How does a small helical protein hold on to a surface that offers a little of everything? The target here is a DUF3168 domain-containing protein, and the site presents bulky tryptophans and a proline beside a run of asparagines, with positive and negative charges at the edges. Greasy rings want flat, nonpolar partners, asparagines want hydrogen bonds, and charges want their opposites. The binder must meet all three demands with one face of its helices. Every structure here is modelled, and whether a change helps, hurts or leaves binding alone is a computed judgment, not a laboratory result.

Target sequence: MNKEIFIAVCDRLKTEVPGLRWIDAEEGQLNTGERPAVAFPCCLIDISYPSCETHMGGRQKINAQIQLRVAFQAGGSTNAAAPKLVREHALSCMDTLDKIHEALQWWNGGNLFNPMRRLRGAPEKRADGLKVYNVIYETEFMD

Starting binder sequence: SLEAENARDEKDARKFERMHRESKALAKKLKKAVRKAKRAKDKSPAGKKKLYDLEVALWNTQKNARLYKKYAKETRGRLAARRQ

In silico complex, binder last:
């Protein structure tokens, strides 16, 4: 099920958010002190199961979290006084995040799981100047 | 604005209603597949896996149909309340 969910999320994002240049499993690509070996903008996916409930017959109700790290190159600004191209880049990043949300919110992965819901989202604080947004979706399914 | 909220809720309600219908139709097909797999009584590892996978898909799909129906009802309820 983990592999199937990962593939479904990747395929969904590839189809619905064509501006993403890199979609991959989260493996610490952005945590190095070196230039990351990914293309930007990228989306790195981590799937976790914070809880499972065992039901009759040995089947489980599984609660899942799909964490996305959405990373953009530095240099964008939403400041209305910023140079036009810099401001346009920053607003384009917001558009990408909106497209991701439209693709995933209430989506059921071809009925692999219950409709996804955003649990939270926030920018990551970073010293290296990359703009990274951490967004978590939750869902559940019987396995 | 109220107009924007109403437009969003109308769009969402139609989306949920469509997803409900699609999930319900798939659930009917899966019910038939489960019955067929049970009648086959294939006790091989492949046969047991096939039945297991179908039963899991049916359960998830039936739950999705119920959830989308619920979401549509709640969204339509918000629209009705706001327009009064």
């Amino acid at each position: 099920m983990n592999k199937e969910i990962f593939i479904a999320v990747c395929d969904r994002l590839k189809t619905e958010v064509p501006g993403l240049r890199w979609i991959d499993a989260e493996e610490g690509q952005l945590n190095t002190g070196e230039r990351p070996a990914v293309a930007f903008p990228c989306c790195l996916i981590d799937i976790s199961y914070p809880s499972c409930e065992t039901h009759m017959g040995g089947r489980q109700k599984i609660n899942a979290q799909i964490q996305l790290r959405v990373a953009f190159q530095a240099g964008g600004s939403t400041n209305a006084a910023a140079p036009k191209l810099v401001r346009e880049h920053a607003l384009s990043c917001m558009d990408t995040l909106d497209k991701i949300h439209e693709a995933l919110q209430w989506w059921n992965g071809g009925n692999l799981f219950n409709p996804m819901r955003r649990l939270r989202g926030a920018p990551e604080k970073r010293a290296d100047g990359l703009k990274v947004y951490n967004v978590i979706y939750e869902t559940e399914f019987m396995d | 604005s109220l107009e924007a909220e109403n437009a969003r809720d109308e769009k969402d309600a139609r989306k949920f209603e469509r997803m409900h219908r699609e999930s319900k139709a798939l659930a009917k097909k899966l019910k038939k597949a489960v019955r067929k797999a049970k009648r086959a009584k294939d006790k091989s590892p492949a046969g047991k896996k096939k039945l297991y996978d179908l039963e899991v898909a049916l359960w998830n799909t039936q739950k999705n149909a119920r959830l989308y129906k619920k979401y549509a009802k709640e969204t339509r309820g918000r629209l009705a309340a706001r327009r009064q």

In the starting model, the binder's helix 1 contributes Phe16 and Leu26, while helix 2 supplies most of the contacts. This design is the first incumbent. Each step tries two mutations together on the incumbent of the moment.

## Step 1: positions 23 and 63

What do serine 23 to leucine and lysine 63 to arginine do to predicted binding? They weaken it, plainly but not drastically, so the incumbent stays. On helix 1, binder residue 23 only grazes target Asn108 and Asn111 either way. On helix 2, Arg63 keeps what Lys63 had: a hydrogen bond to target Asn114, and an awkward closeness to target Lys61, also positive. Nearby, binder Leu26 loses its packing on Asn111. These small shifts don't really explain the result.

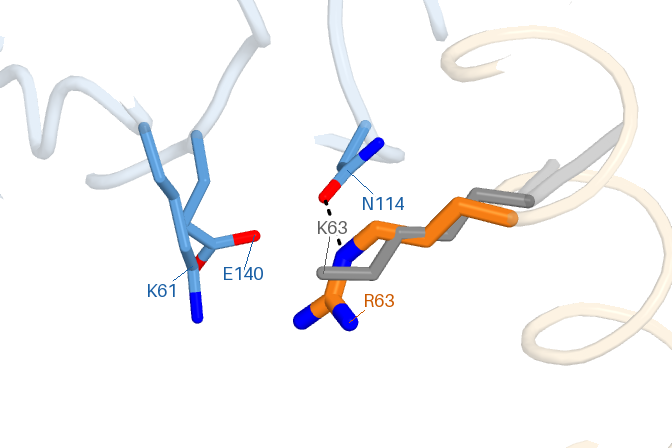
Lysine 63 to arginine, with the old side chain in gray, the new one in orange, and target residues Lys61, Asn114 and Glu140 in blue. Throughout, dashed lines are the polar contacts of just the one model drawn; the text counts only contacts that most of the models share.

## Step 2: positions 16 and 55

I wonder if you could help me understand the effect of phenylalanine 16 to isoleucine and glutamate 55 to alanine on how well the binder is predicted to recognise the target. Recognition looks essentially the same, and the incumbent stays. On helix 1, Phe16 rests against target Trp106, and Ile16 still does, probably because it too is bulky and nonpolar. On helix 2, Glu55 pairs its charge with target Arg59; Ala55 makes no lasting contact. New contacts from binder Lys15 and Tyr68 may offset that loss.

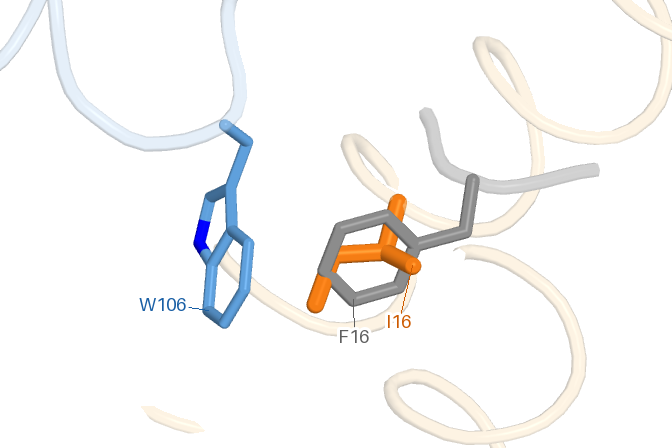
Phenylalanine 16 to isoleucine, beside target Trp106.

## Step 3: positions 16 and 71

Kindly let me know what you would expect phenylalanine 16 to glutamine and tyrosine 71 to arginine to do to the strength of binding, if anything. The prediction is that they weaken it, by a large margin; the incumbent stays. Gln16 loses the contact with target Trp106. On helix 2, Tyr71 lies against both Trp106 and target Pro115, and Arg71 keeps only the tryptophan. The likely reason is that polar or charged chains replace two aromatic rings on a greasy patch, though the pair can't be separated.

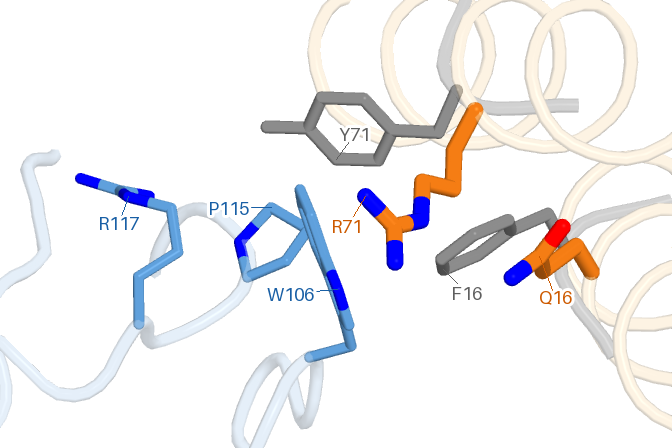
Phenylalanine 16 to glutamine and tyrosine 71 to arginine, with target residues Trp106, Pro115 and Arg117.

## Step 4: positions 63 and 68

Tell me whether lysine 63 to glutamine and tyrosine 68 to phenylalanine affect how the binder is predicted to bind the target. They seem to: binding weakens greatly, and neither is kept. On helix 2, Tyr68 hydrogen-bonds to target Asn108 and to the backbone of target Trp106, and also touches Pro115. Phe68 keeps a ring against Asn108 and Pro115 but has no hydroxyl, so both hydrogen bonds go, a probable part of the cost. Gln63 meanwhile gives up Lys63's hydrogen bond to target Asn114.

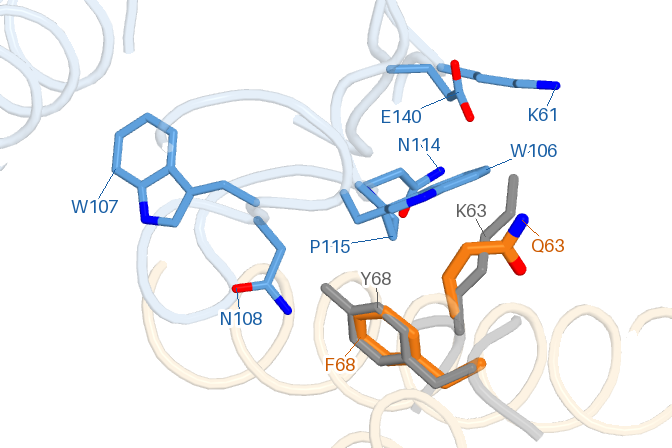
Lysine 63 to glutamine and tyrosine 68 to phenylalanine, with target residues including Trp106, Asn108, Asn114 and Pro115.

## Step 5: positions 59 and 60

Up, down, or flat: predicted binding after tryptophan 59 to glutamate and asparagine 60 to glutamine? Up, clearly, and both mutations join the incumbent. On helix 2, Trp59 sits on target Met142; Glu59 instead forms a salt bridge with target Arg59, taking over from binder Glu55, which loses its own. Asn60 touches target Phe141 and the backbone of Met142. The longer Gln60 reaches target Asn111, Leu112 and Phe113, and hydrogen-bonds to Asn114. A fair inference is that the new polar contacts suit this mixed surface, but the two gains arrive together.

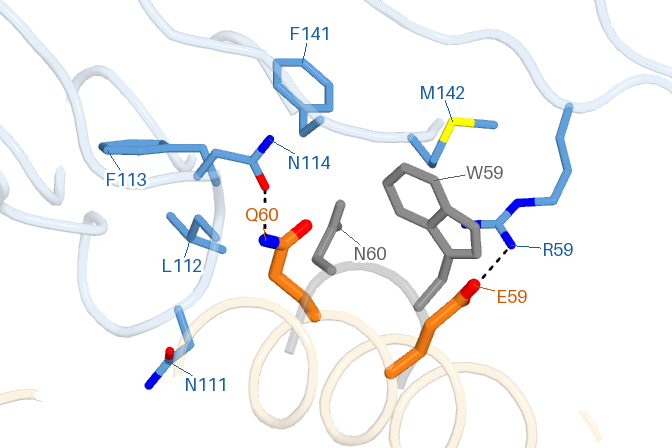
Tryptophan 59 to glutamate and asparagine 60 to glutamine, with target residues including Arg59, Asn111, Asn114 and Met142.

## Step 6: positions 19 and 71

What do methionine 19 to lysine and tyrosine 71 to aspartate do to predicted binding? They weaken it severely, so the incumbent holds. Met19, on helix 1, now leans on target Trp106, and Tyr71 covers Trp106 and Pro115. With the mutations in place, the model can't settle either new side chain reliably. Presumably two charged groups are poor substitutes for nonpolar and aromatic contact here, but which one does more harm is unknown.

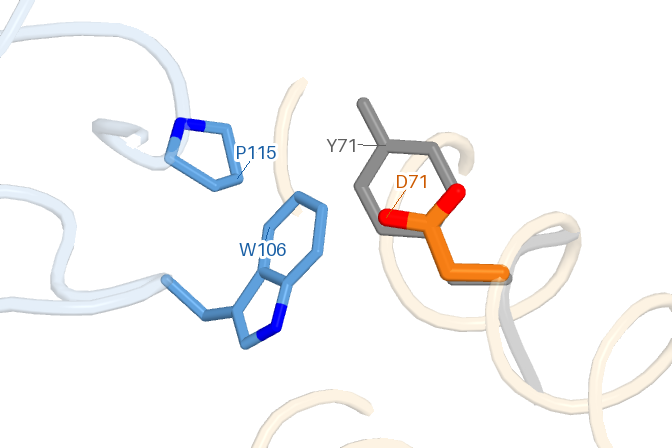
Tyrosine 71 to aspartate, laid onto the earlier design's pose, with target residues Trp106 and Pro115.

## Step 7: positions 59 and 67

I wonder if you could help me understand the effect of glutamate 59 to methionine and leucine 67 to valine on predicted recognition of the target. Recognition suffers badly, and the incumbent stays. Met59 can't keep the salt bridge with target Arg59 and merely brushes it. Further along helix 2, Leu67 sits on target Asn114, whereas Val67 contacts Pro115 instead. Binder Tyr71 also loses its hold on Pro115. Valine's smaller size may disturb the packing there, but the lost charge pair is an equally open suspect.

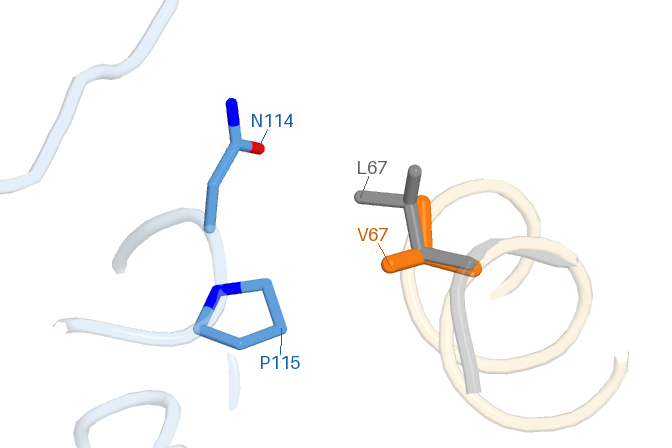
Leucine 67 to valine, with target residues Asn114 and Pro115.

## Step 8: positions 19 and 64

Kindly let me know what you would expect methionine 19 to asparagine and asparagine 64 to aspartate to do to binding strength, if anything. The prediction is a large weakening; neither is adopted. Asn64, in the middle of the helix 2 contact face, hydrogen-bonds to target Asn111 and to the backbone of Phe113, and lies against Asn108. Once mutated, neither position has a trustworthy placement. Aspartate is close to asparagine in size but carries a negative charge and lacks the amide's hydrogens, which may be what this spot can't spare.

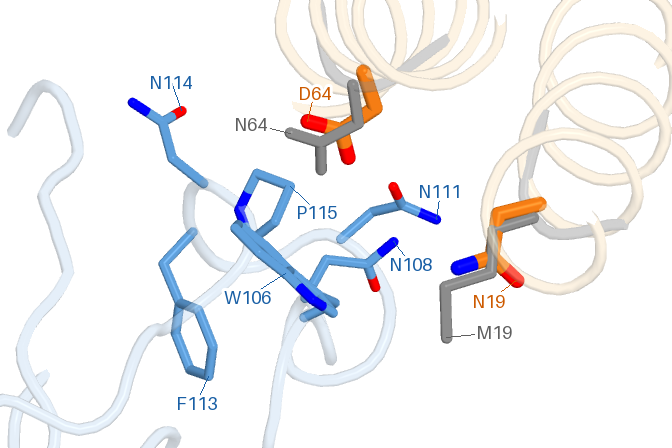
Methionine 19 to asparagine and asparagine 64 to aspartate, laid onto the earlier design's pose, with target residues including Trp106, Asn108, Asn111 and Phe113.

## Step 9: positions 11 and 67

Tell me whether lysine 11 to leucine and leucine 67 to glutamate affect predicted binding. They seem to: it weakens by a wide margin, and the incumbent stays. Near the start of helix 1, Lys11 forms a salt bridge with target Glu102, which uncharged Leu11 can't make. Glu67 loses Leu67's contact with target Asn114. The swap looks backwards on both counts, a nonpolar chain where charge is useful and a charge where a nonpolar chain fits, though the shares of blame stay unknown.

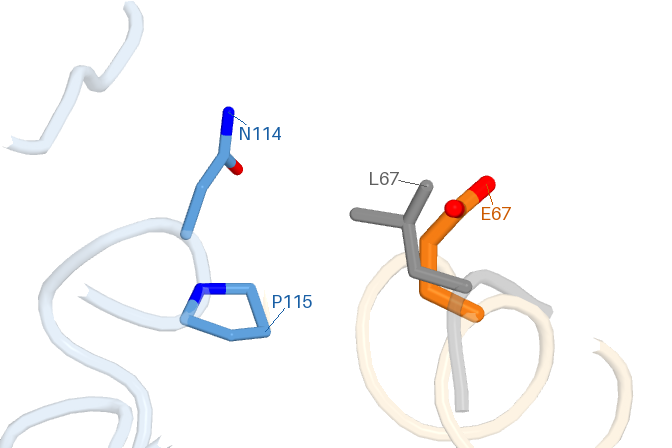
Leucine 67 to glutamate, with target residues Asn114 and Pro115.

## Step 10: positions 23 and 60

Up, down, or flat: predicted binding after serine 23 to asparagine and glutamine 60 to tryptophan? Down, and far down, so both are dropped. Gln60 spans target Asn111, Leu112 and Phe113 while hydrogen-bonding to Asn114. Trp60 is much bulkier, and the model finds no dependable position for it, or for Asn23. Size is the plausible culprit at position 60, but Asn23 came along too.

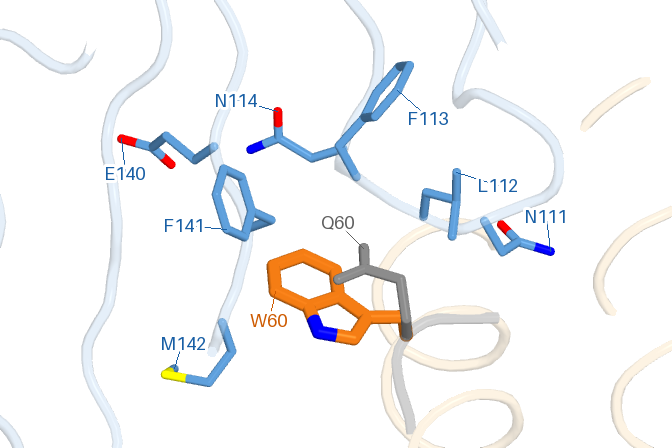
Glutamine 60 to tryptophan, with target residues including Asn111, Leu112, Phe113 and Asn114.

## Step 11: positions 11 and 64

What do lysine 11 to glutamine and asparagine 64 to aspartate do to predicted binding? They weaken it heavily, and the incumbent remains. Gln11 has no charge to offer target Glu102. Asp64 returns with a different partner, and again the model can't place it with confidence, leaving Asn64's contacts with target Asn108, Asn111 and Phe113 unreplaced. That repetition makes the added negative charge a stronger suspect, without proving it.

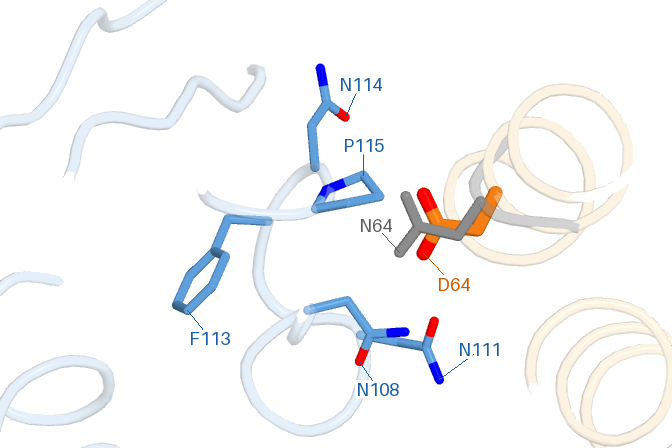
Asparagine 64 to aspartate, laid onto the earlier design's pose, with target residues including Asn108, Asn111 and Phe113.

## Step 12: positions 15 and 19

I wonder if you could help me understand the effect of lysine 15 to tyrosine and methionine 19 to glycine on predicted recognition. Recognition improves plainly, and both mutations enter the incumbent. On helix 1, Lys15 has a salt bridge with target Glu102 and hydrogen bonds to the backbones of Glu102 and Gln105. Tyr15 trades all of that for packing against target Trp106, the residue Met19 used to touch; Gly19 touches nothing lasting. Perhaps an aromatic ring serves the tryptophan better than methionine does, but only the pair has been tested.

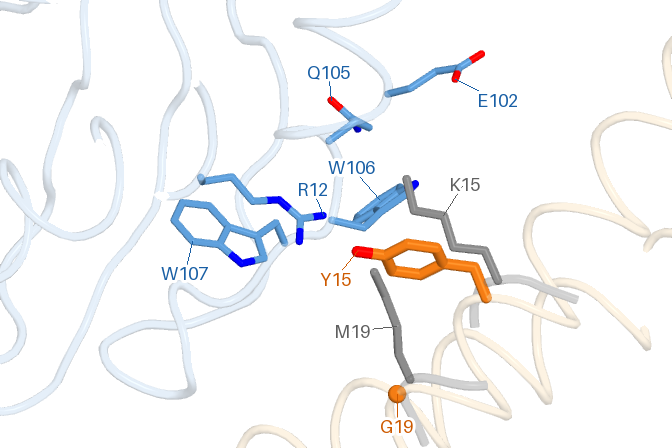
Lysine 15 to tyrosine and methionine 19 to glycine, with target residues including Glu102, Gln105 and Trp106.

## Step 13: positions 60 and 61

Kindly let me know what you would expect glutamine 60 to leucine and threonine 61 to phenylalanine to do to binding strength, if anything. The prediction is a plain weakening, and the incumbent stays. Leu60 still touches target Leu112 and Phe113, but can't hydrogen-bond to Asn114 through its nonpolar side chain, a likely cost. Phe61, next along helix 2, keeps Thr61's contact with target Asn111. Binder Leu26 loses its own contact with that asparagine.

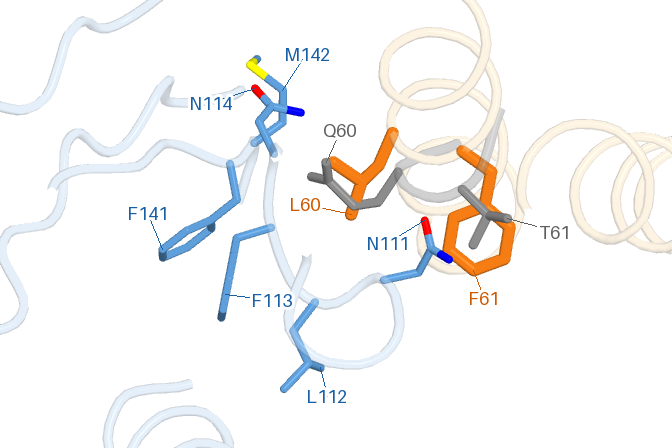
Glutamine 60 to leucine and threonine 61 to phenylalanine, with target residues including Asn111, Leu112, Phe113 and Asn114.

## Step 14: positions 16 and 67

Tell me whether phenylalanine 16 to isoleucine and leucine 67 to phenylalanine affect predicted binding. They seem to: it weakens, plainly, and neither is kept. Ile16 again holds target Trp106. Phe67 reaches more than Leu67 did, touching target Trp106, Asn114, Pro115 and Arg117. So why the loss? Perhaps the larger ring crowds its neighbours, since binder Asn64 loses its hydrogen bond to the backbone of target Phe113. More contacts at one position needn't mean a better interface.

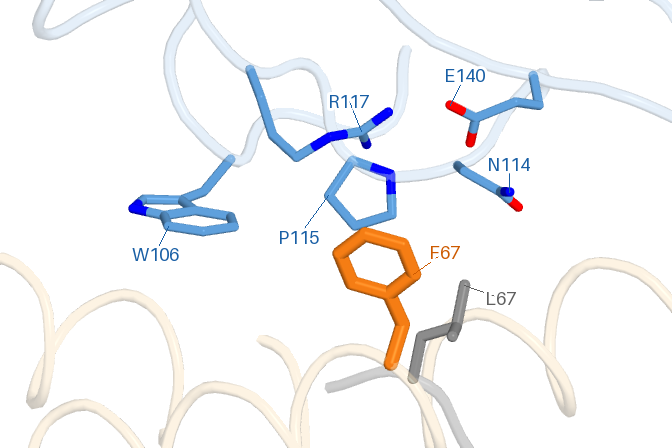
Leucine 67 to phenylalanine, with target residues including Trp106, Asn114, Pro115 and Arg117.

## Step 15: positions 26 and 63

Up, down, or flat: predicted binding after leucine 26 to glutamine and lysine 63 to threonine? Up, plainly, and both are carried forward. Yet Gln26, on helix 1, only skims target Asn111, where Leu26 packed, and Thr63 only skims Asn114, where Lys63 packed. Binder Asn64 does regain contact with target Asn108. That is modest compensation, and the contacts alone don't account for the improvement.

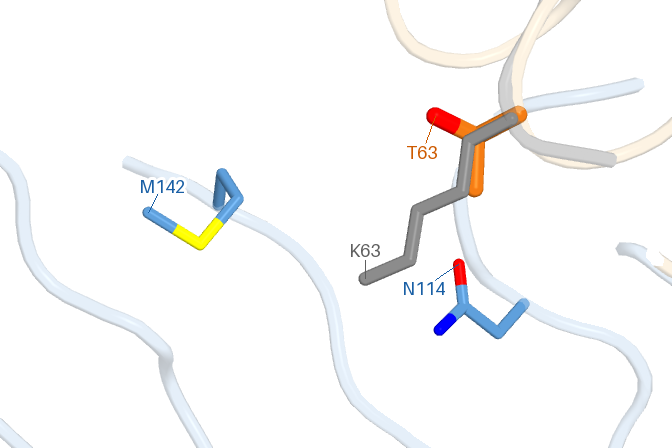
Lysine 63 to threonine, with target residues Asn114 and Met142.

## Step 16: positions 26 and 68

What do glutamine 26 to histidine and tyrosine 68 to valine do to predicted binding? They weaken it, plainly, and the incumbent stays. His26 actually gains packing on target Asn111. Val68, however, has neither ring nor hydroxyl: the hydrogen bonds to target Asn108 and the backbone of Trp106 vanish, and only a faint touch on Pro115 remains. That loss probably outweighs the scattered gains elsewhere.

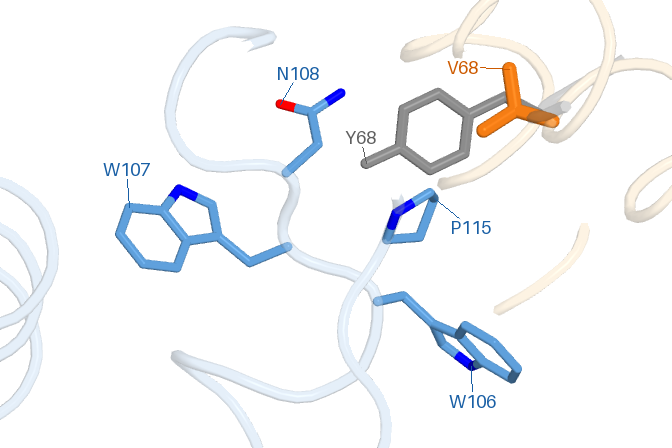
Tyrosine 68 to valine, with target residues Trp106, Trp107, Asn108 and Pro115.

## Step 17: positions 15 and 71

I wonder if you could help me understand the effect of tyrosine 15 to arginine and tyrosine 71 to arginine on predicted recognition. Recognition suffers, plainly, and both tyrosines stay. Arg15 looks busy: a salt bridge with target Glu102, a hydrogen bond to the backbone of Gln105, and packing on Trp106. Arg71 keeps Trp106 but loses Pro115. One inference is that the extra polar contacts don't repay the loss of two aromatic rings, though the mutations aren't separated.

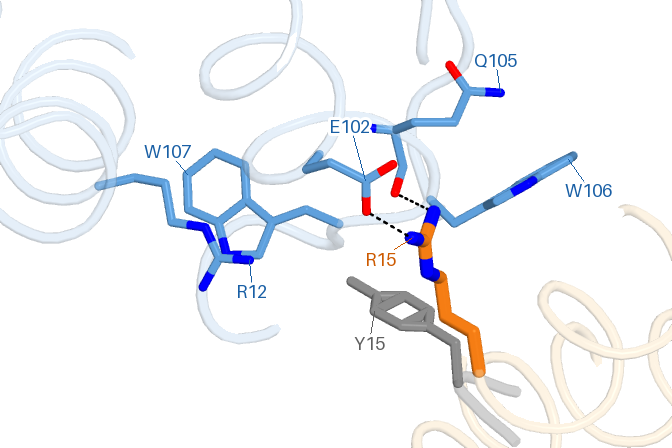
Tyrosine 15 to arginine, with target residues including Arg12, Glu102, Gln105 and Trp106.

## Step 18: positions 60 and 68

Kindly let me know what you would expect glutamine 60 to tyrosine and tyrosine 68 to arginine to do to binding strength, if anything. The prediction is a large weakening, and the incumbent stays. Neither new side chain finds a believable place in the model. At stake are Gln60's hydrogen bond to target Asn114 and Tyr68's mix of ring contact and hydrogen bonding around Trp106, Asn108 and Pro115. Tyr60's bulk may be part of the trouble, but Arg68 may matter as much.

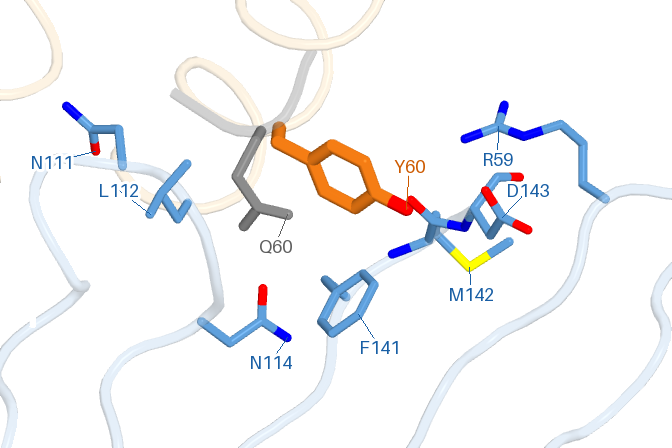
Glutamine 60 to tyrosine, laid onto the earlier design's pose, with target residues including Asn111, Leu112, Asn114 and Phe141.

## Step 19: positions 12 and 59

Tell me whether aspartate 12 to glutamate and glutamate 59 to arginine affect predicted binding. They don't appear to; it holds about steady, and the incumbent is unchanged. On helix 1, Glu12 gains a hydrogen bond to target Trp106, which Asp12 only grazes. Arg59 swaps a salt bridge with target Arg59 for a meeting of like charges, yet still packs against it. The new hydrogen bond may offset that. Either way, the result cautions against calling the salt bridge indispensable.

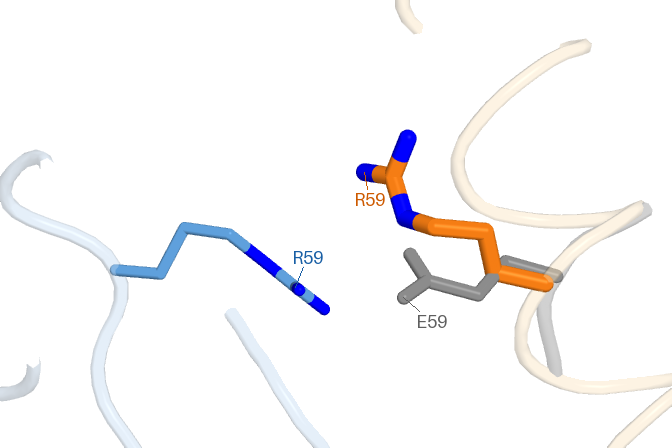
Glutamate 59 to arginine, beside target Arg59.

## What does this target want?

The incumbent now standing is the overall best, predicted to bind far better than the starting design. It carries tyrosine 15, glycine 19, glutamine 26, glutamate 59, glutamine 60 and threonine 63.

Final binder sequence: SLEAENARDEKDARYFERGHRESKAQAKKLKKAVRKAKRAKDKSPAGKKKLYDLEVALEQTQTNARLYKKYAKETRGRLAARRQ

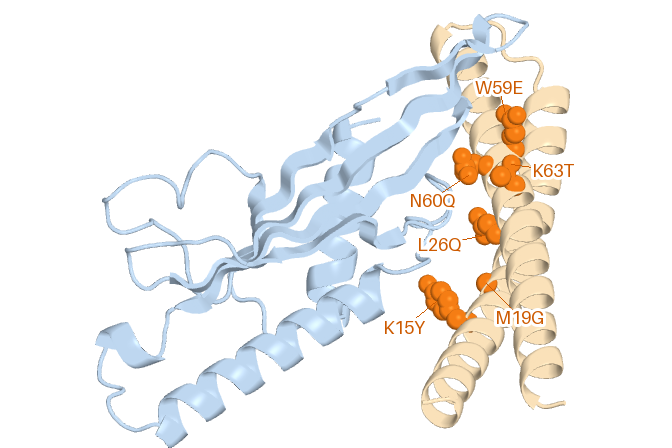
The whole final complex, with the target in pale blue, the binder in pale orange, and the side chains that differ from the start as orange spheres.

So what do the predictions favor? Around target Trp106 and Pro115, they favor aromatic side chains at binder positions 15, 16 and 71. Isoleucine at 16 keeps the tryptophan contact, with one flat result and one loss, while polar or charged replacements at 16 and 71 appear only in losing pairs. Position 68 favors tyrosine in full, ring and hydroxyl together: phenylalanine, valine and arginine all accompany losses.

Along the target's asparagines, the predictions favor amides at 60 and 64. Glutamine 60 combines reach with hydrogen bonding, and leucine, tryptophan and tyrosine there all come with weaker predictions. Aspartate at 64 fails to help with two different partners. Leucine suits 67, where smaller, charged and larger replacements all sit in losing pairs.

At the charged edges, lysine 11 opposite target Glu102 looks worth keeping. Glutamate 59 opposite target Arg59 arrives with a gain, but arginine's flat result leaves its importance in doubt.

Elsewhere, a light touch seems enough. Glycine 19, glutamine 26 and threonine 63 contribute little direct contact, yet each arrives in an improving pair. Because the mutations always come in twos, these remain leanings about positions, not verdicts. The predictions advise against charge on the aromatic patch, bulk at position 60, and the assumption that more contacts must bring a better predicted interface.